A nanobody against a nuclear transport factor 2 family protein

The surface this nanobody covers is a patchwork of helices and loops on a nuclear transport factor 2 family protein from Sciscionella. It includes the helical stretch near the end of the target chain and mixes small nonpolar side chains with polar and acidic ones. All structures here are computer models, and the binding outcomes are predictions drawn from them rather than measurements.

Target sequence: MSNTPNAGQVLRNCVELLEQGQFTEAIERYYADDVVVEHAFGIADPSRWEGKRALLEHLANAGPSTAREFHVRNVVLYEGADPEVAIVEWDTEGVSAVGKPFKAANLLVARVRGGRIVHSRDYHDHLRLAAANDALPGLVEALS

Starting nanobody: EVQLVESGGGLVQAGGSLRLSCVASGIKSNLLVNAWYRQPPGNERDWVATISRKHTKYADSVKGRFTVSRDNAKNTLYLQMNSLEPEDTATYYCWDLLREIWGQGTLVTVSS

Folding the sequences together gives this model.
């Protein structure tokens, strides 16, 4: 019997790195090379990344990499009947690149195969992040 | 994949002008809402200007001196900076609001 961790264990290990601020390491170790990640509440294209390389390129210029403070807090993991699927919710707290404090709730639904995340559907609070970057009026206009 | 690249920074004397460009690559749709921010040496990043389809908005410190514009055919955002002051010295960053990505920055130095 191969020693292949289930979705809950993979996601737990991944989140431990995220709590330490090691976002690149988490993706390198726990995401499949051909992973698909999508932002369920995504406002603009792209809201879907195909492949680990595309995801890492996005992260390099995204909030965790550019915020003055970025902390993962209050993590709760859920496991269900499908052993390939796990769900995690958490809060992000910090200070934006422009010095505004923020707190946002997040949730992610992951499918895991072969010890790696192969699909992730991520739910983020884009409104609170826009507000933290002084961008909320522009966001409201874009969606009006 | 999607990248924002700023250019046009440099050394300029007070009272002078510069035009910054920010080229978006890897996007399939037009620019929608973008902003310029700046980070003075040793300081925090500050908002400068925002442009959307219908509106522009400016920080009080740059109103009347700076103009933001864009060319959707080229996926390029511009910042025209006139009447520059030493206090405008900063690294200037381009931001795509809806895609939540930053450019890598271009340095503007305004000397007395």
């Amino acid at each position: 019997m191969s020693n292949t961790p289930n979705a809950g264990q993979v996601l737990r290990n991944c989140v431990e790195l995220l709590e330490q601020g090691q976002f690149t390491e988490a993706i390198e170790r726990y995401y499949a090379d051909d992973v698909v990640v999508e932002h369920a509440f995504g406002i603009a294209d792209p809201s879907r990344w195909e492949g680990k390389r595309a995801l890492l390129e996005h992260l390099a210029n995204a909030g965790p990499s550019t915020a003055r403070e970025f902390h993962v807090r209050n993590v709760v993991l859920y496991e269900g009947a499908d052993p390939e699927v796990a769900i995690v919710e958490w809060d992000t707290e910090g200070v934006s690149a422009v010095g505004k404090p923020f707190k946002a709730a997040n949730l992610l639904v992951a499918r895991v195969r072969g010890g790696r995340i192969v699909h992730s559907r991520d739910y983020h609070d884009h409104l609170r992040l826009a507000a933290a970057n002084d961008a909320l009026p522009g966001l409201v206009e874009a969606l009006s | 994949e999607v990248q924002l690249v700023e250019s046009g920074g440099g050394l300029v004397q007070a009272g002078g002008s510069l035009r910054l460009s920010c080229v978006a690559s890897g996007i399939k749709s037009n620019l929608l809402v973008n902003a310029w921010y700046r980070q003075p040496p040793g300081n925090e990043r500050d908002w400068v200007a925002t442009i959307s389809r219908k509106h522009t908005k400016y920080a009080d410190s740059v109103k009347g001196r700076f103009t933001v514009s864009r060319d959707n055919a080229k996926n390029t955002l511009y910042l025209q900076m006139n009447s520059l002051e030493p206090e405008d010295t900063a690294t200037y960053y381009c931001w795509d609001l809806l895609r939540e990505i930053w450019g890598q920055g271009t340095l503007v130095t305004v000397s007395s």

Residues are numbered sequentially along each chain, without a special antibody scheme. Each mutant is built from and compared with the reference, meaning the best design so far. CDR1, CDR2 and CDR3 are the binder's variable loops, and the framework is the scaffold beneath them.

Leu98Tyr + Arg99Phe is predicted to bind more weakly than the starting design. In the binder's CDR3, Leu98 rests against target Ile43 and Ala142, while Arg99 lies along Ala44 and Asp45 and hydrogen bonds to the Asp45 backbone. The mutant has no reliable placement on the target. Two rigid rings may fit poorly here, though their effects cannot be separated.

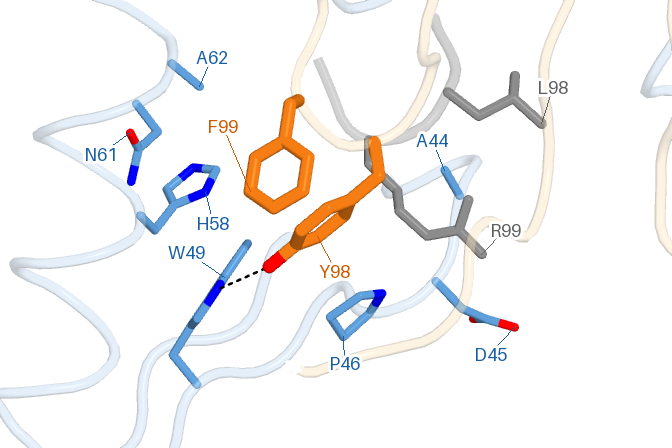
Leu98Tyr + Arg99Phe near target Ala44, Asp45 and Pro46, with old side chains in gray, new ones in orange and target residues in blue. The close-ups each come from a single predicted structure, whose polar contacts are dashed; the text counts only contacts that most of the models share.

Ser52Thr + Arg53Gln + Leu97Arg is expected to hurt. In CDR2, Ser52 hydrogen bonds to target Glu141, which Arg53 only grazes. Leu97, in CDR3, sits on target Ala135, Gly138 and Leu139. The mutant's position is uncertain, and a charge on that nonpolar patch is one possible cause.

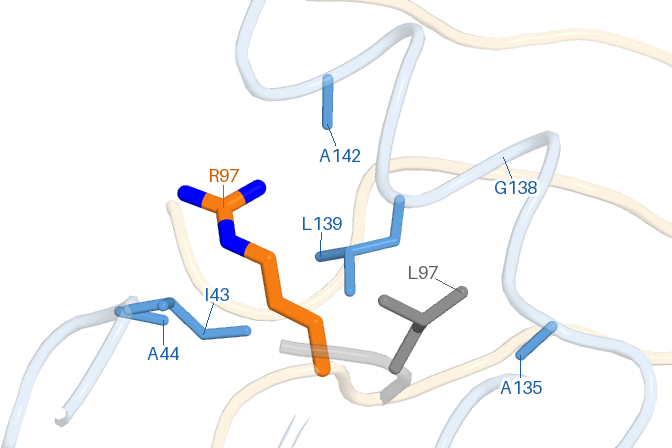
Leu97Arg beside target Ala135, Gly138 and Leu139.

Leu97Asn is predicted to destabilize the complex. The binder gives up the leucine that covers target Ala135, Gly138 and Leu139, and the model settles on no clear arrangement. Asparagine is similar in size but needs hydrogen bond partners, so this patch probably prefers a hydrophobic neighbor.

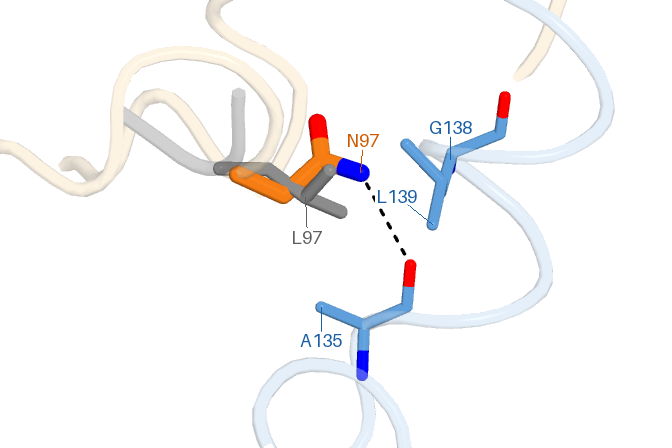
Leu97Asn with target Ala135, Gly138 and Leu139.

Lys28Asn + Leu32Lys is predicted to bind more tightly and becomes the reference. Neither original CDR1 residue touches the target consistently. Now Asn28 hydrogen bonds to target Asp45, and Lys32 leans on target Ala142. The whole binder also shifts: its Tyr37 moves from target Val98 to Ala97, its Trp47 picks up Val98, and its Glu1 no longer sits near the like charge of target Glu57. The gain could come from either change or from the repositioning.

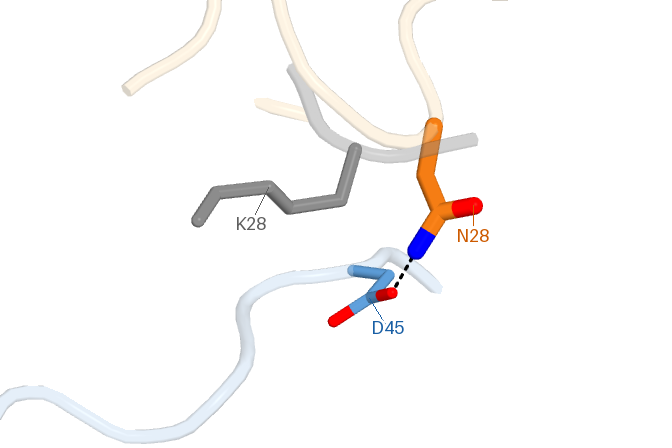
Lys28Asn next to target Asp45.

Leu98Tyr + Ile101Leu is expected to hurt badly. In the reference, these CDR3 residues contact target Ile43 and Asn61, respectively, and the mutant cannot be placed with confidence. Tyrosine at 98 has now appeared in two unfavorable combinations, but never alone.

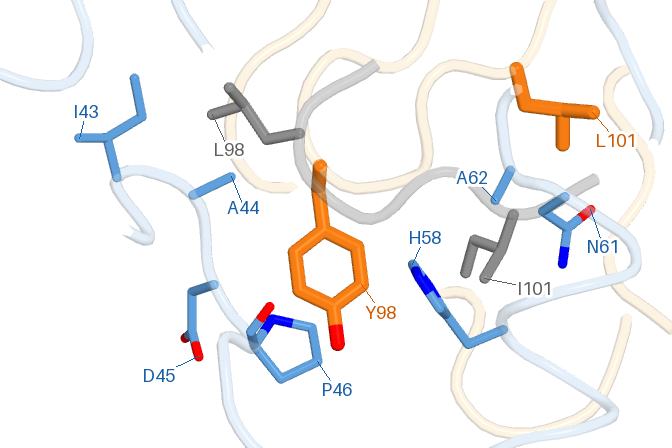
Leu98Tyr + Ile101Leu near target Ile43, His58 and Asn61.

Ser52Glu + Leu97Pro is predicted to bind much more weakly, with no dependable model of the complex. Binder Ser52 had touched target Gly138 and hydrogen bonded to Glu141, so a glutamate there could meet a repelling charge. Proline removes the leucine from target Ala135 and may also distort CDR3.

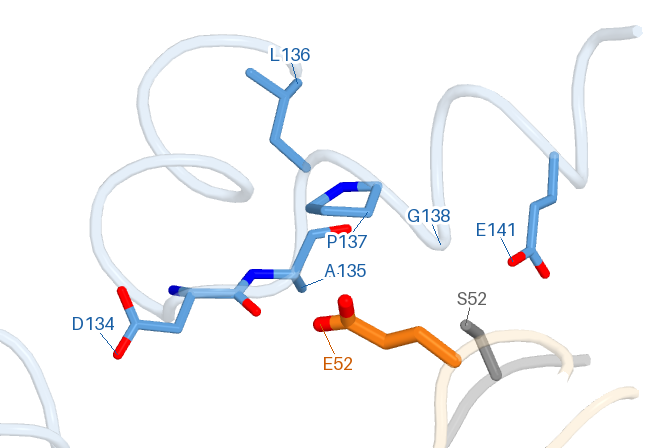
Ser52Glu, overlaid on the reference's pose, near target Pro137, Gly138 and Glu141.

Ile101Leu alone is predicted to destabilize the complex severely, which could account for its earlier result alongside Leu98Tyr. Binder Ile101 lies against target Asn61, and the leucine version finds no convincing position. That contact hardly explains so large a loss. Isoleucine branches closer to the backbone, which may help shape this end of CDR3.

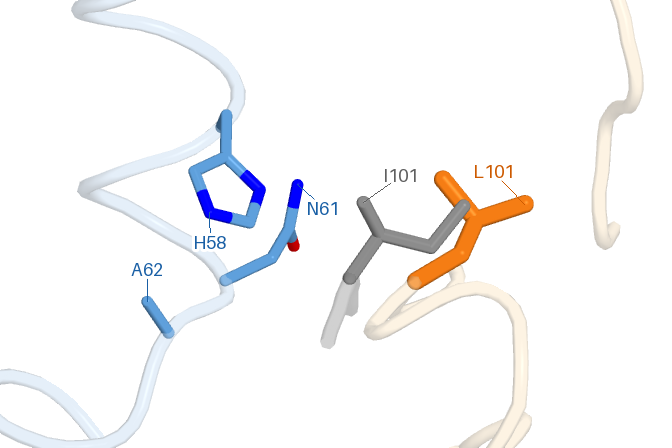
Ile101Leu beside target His58, Asn61 and Ala62.

Ser52Asp + Leu98Val is expected to hurt considerably and leaves the binder's placement unresolved. Aspartate replaces the binder's hydroxyl partner for target Glu141 with another acid, while valine may be too short to reach target Ile43 as Leu98 does. Either could be responsible.

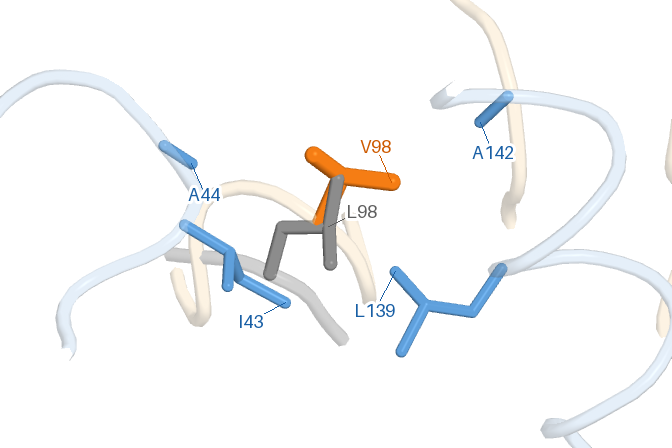
Leu98Val near target Ile43, Leu139 and Ala142.

Lys54Arg + Leu97Phe + Glu100Gln is predicted to stabilize the complex, and all three changes are carried forward. Binder Arg54 keeps the lysine's backbone hydrogen bond to target Glu141, Phe97 still rests on target Ala135, and Gln100, like the glutamate, only brushes the surface. Binder Leu98 regains target Ala142, while Asn28 loses its hydrogen bond to Asp45. These modest differences do not single out a cause, though a larger hydrophobe at 97 and the removal of an acid are both plausible.

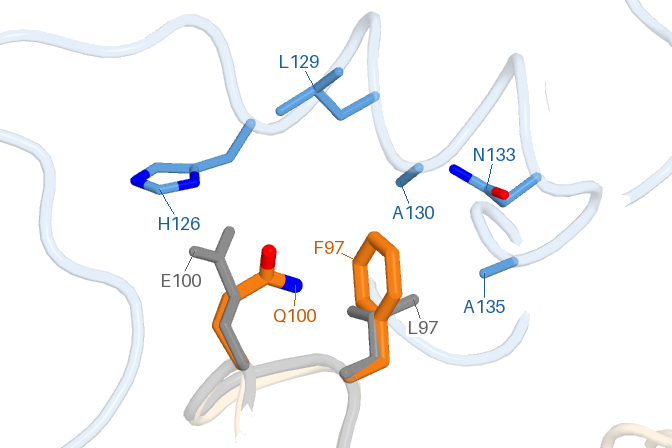
Leu97Phe + Glu100Gln near target His126, Leu129, Ala130, Asn133 and Ala135.

Trp95Gln is predicted to bind about as tightly, so the reference stands. The CDR3 tryptophan lies against target Thr66, whereas glutamine makes no lasting contact. Binder Leu98 also slips off target Ala142, and binder Lys57 approaches the like charge of target Lys100. Despite its size, the tryptophan appears to contribute little.

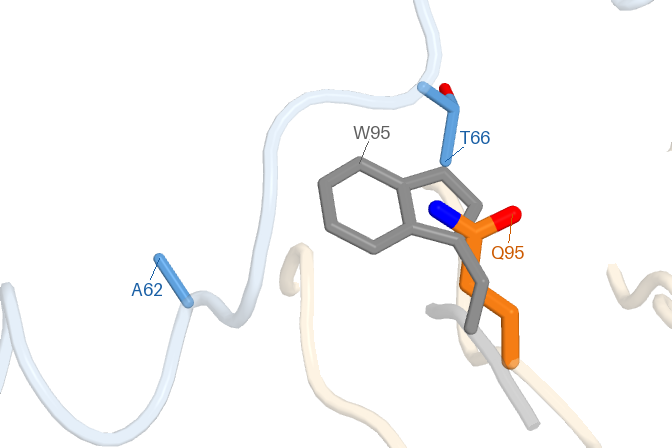
Trp95Gln beside target Ala62 and Thr66.

Val33Leu is predicted to bind much more tightly and becomes the new reference. This CDR1 valine touches target Gly138, while the longer leucine reaches Leu139 as well. Glycine has no side chain, so it likely leaves room on the helix for a larger hydrophobe to fill. Elsewhere, binder Phe97 moves from target Ala135 to Leu129, and binder Glu1 gains a hydrogen bond to target His58.

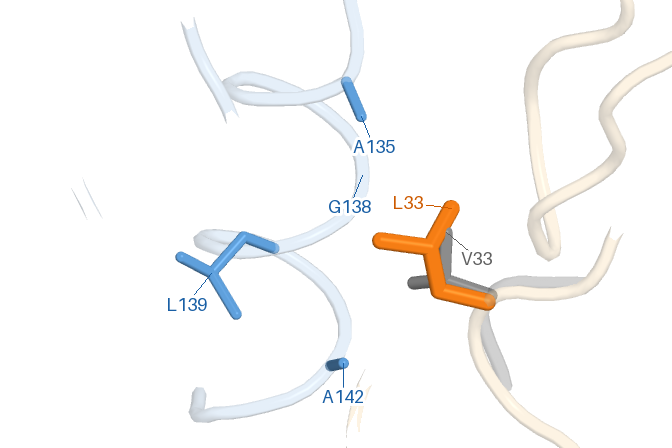
Val33Leu with target Ala135, Gly138, Leu139 and Ala142.

Ser52Val + Lys57Gln + Leu98Met is expected to hurt greatly, and no trustworthy pose emerges. Valine cannot make the serine's hydrogen bond to target Glu141, and glutamine cannot make the salt bridge from binder Lys57, in CDR2, to target Asp134. Methionine also replaces the leucine on target Ile43 and Ala142, so the loss may be shared.

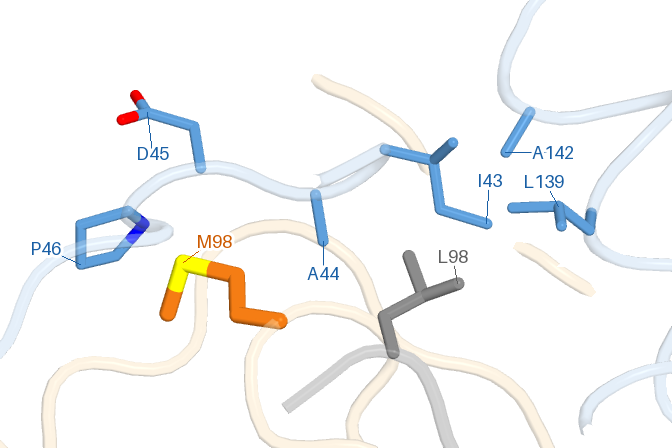
Leu98Met near target Ile43, Ala44 and Ala142.

Ser52Thr + Arg99Trp is predicted to destabilize the complex strongly. The reference uses these residues to hydrogen bond to target Glu141 and the Asp45 backbone, while the mutant's position is unclear. Threonine keeps a hydroxyl, but its extra methyl may crowd the site, and tryptophan lacks arginine's charge and flexible reach.

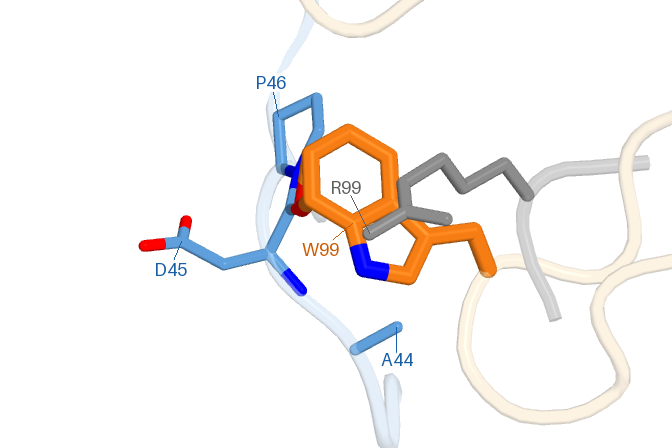
Arg99Trp beside target Ala44, Asp45 and Pro46.

Arg54Thr is expected to make little difference and is not kept. Both binder residues lie against target Glu141 and hydrogen bond to it through their backbone, and threonine adds a further hydrogen bond. A positive charge at 54 therefore seems dispensable, perhaps because any of these side chains leaves the backbone contact intact.

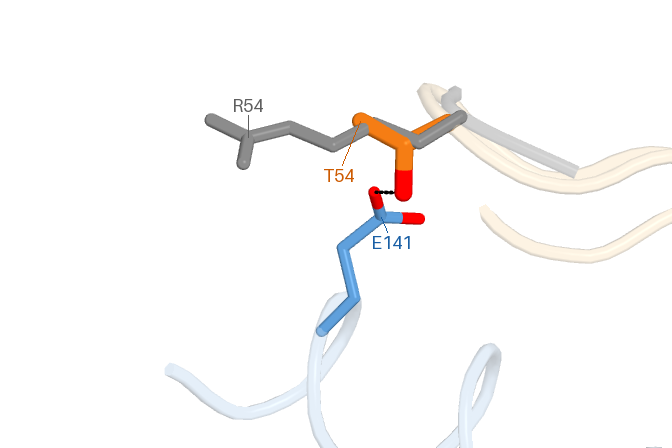
Arg54Thr next to target Glu141.

Leu98Glu + Ile101Ala is predicted to bind more weakly, and the binder adopts a different pose. Residue 98 leaves target Ile43 and Ala142 for Ala44 and His58, while Ala101 gives up target Asn61 and only skims Thr66. Lost hydrophobic packing is a reasonable explanation, although the rearrangement makes it hard to apportion.

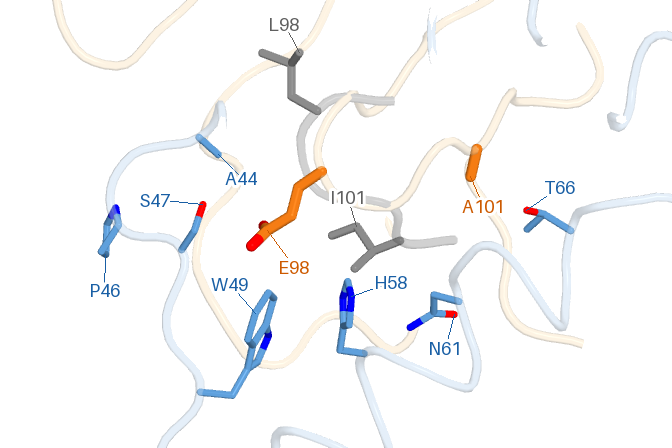
Leu98Glu + Ile101Ala near target Ala44, His58, Asn61 and Thr66.

Lys32Ile + Ser52Arg + Arg99Lys is expected to hurt substantially, with no well-defined complex. The original binder residues contact target Ala142, Glu141 and the Asp45 backbone, respectively. Arginine at 52 would complement the glutamate's charge but may be too bulky. Every replacement of Ser52 so far accompanies a predicted loss, though always together with other changes.

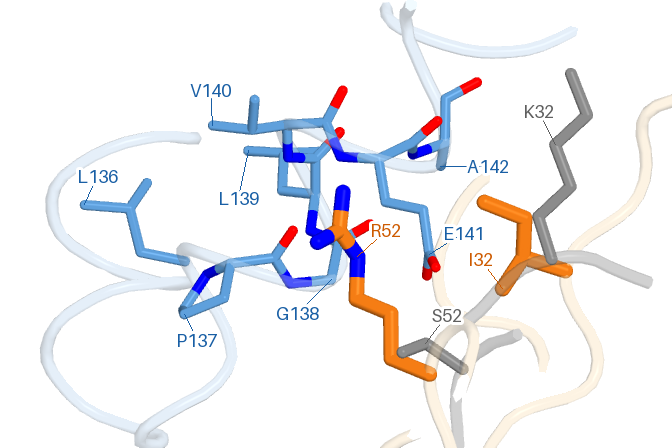
Ser52Arg + Lys32Ile, overlaid on the reference's pose, near target Gly138, Glu141 and Ala142.

Leu33Val + Arg53Lys is predicted to bind far more weakly. Binder Val33 keeps target Gly138 but loses Leu139, and Lys53 only grazes target Glu141, where Arg53 had packed and made a backbone hydrogen bond. Framework contacts with target Pro64, Thr66 and Ala97 also fall away. Reversing the earlier Val33Leu gain probably explains much of this, though the lysine may contribute.

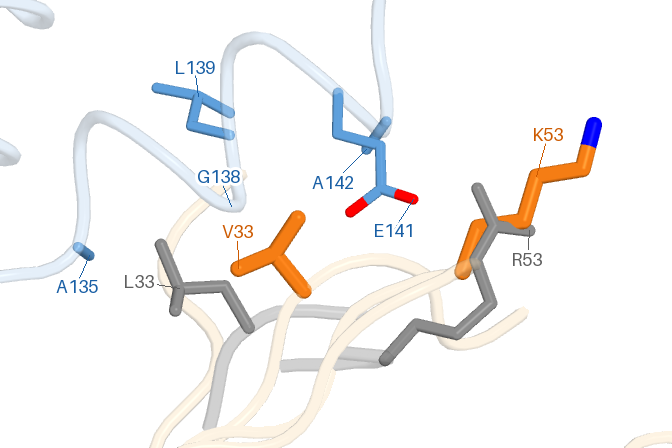
Leu33Val + Arg53Lys with target Gly138, Leu139 and Glu141.

The best design overall is Lys28Asn + Leu32Lys + Val33Leu + Lys54Arg + Leu97Phe + Glu100Gln. It is predicted to bind much more tightly than the starting nanobody, and its interface is modeled with confidence.

Final nanobody: EVQLVESGGGLVQAGGSLRLSCVASGINSNLKLNAWYRQPPGNERDWVATISRRHTKYADSVKGRFTVSRDNAKNTLYLQMNSLEPEDTATYYCWDFLRQIWGQGTLVTVSS

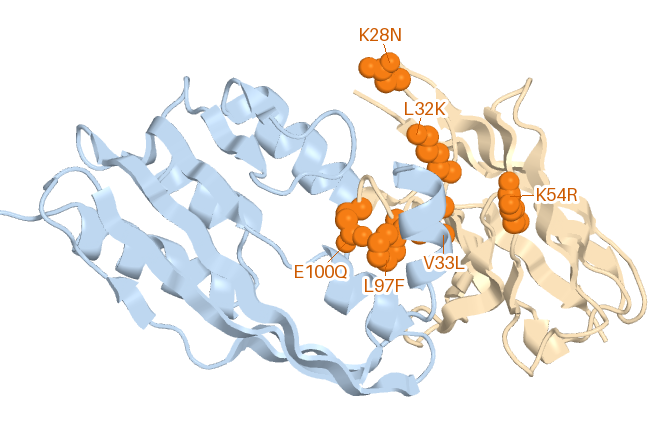
The whole final complex, with the target in pale blue, the binder in pale orange and side chains that differ from the start as orange spheres.

The predictions favor a binder that covers the target's late helices with hydrophobic side chains. The clearest case is leucine at binder position 33, long enough to span target Gly138 and Leu139. Position 97 suits a hydrophobe, here phenylalanine on target Leu129 and Ala130. The models also favor keeping binder Leu98 on target Ile43 and Ala142, and Ile101 on target Asn61.

Around that core, they favor polar partners for the target's acidic sites, although this evidence comes from combined changes. The binder's small Ser52 and the backbone at 53 and 54 hold target Glu141, Lys57 pairs with target Asp134, and Asn28 and Arg99 meet target Asp45. In the framework, Tyr37, Trp47 and Trp102 cover the target loops around Thr66 and Ala97. Positions 54 and 95 tolerate the smaller polar residues tried there.

The predictions argue against shortening binder residue 33, making 97 polar or swapping Ile101 for leucine. With less certainty, they also discourage replacing Ser52, Leu98 or Arg99, even with close chemical relatives.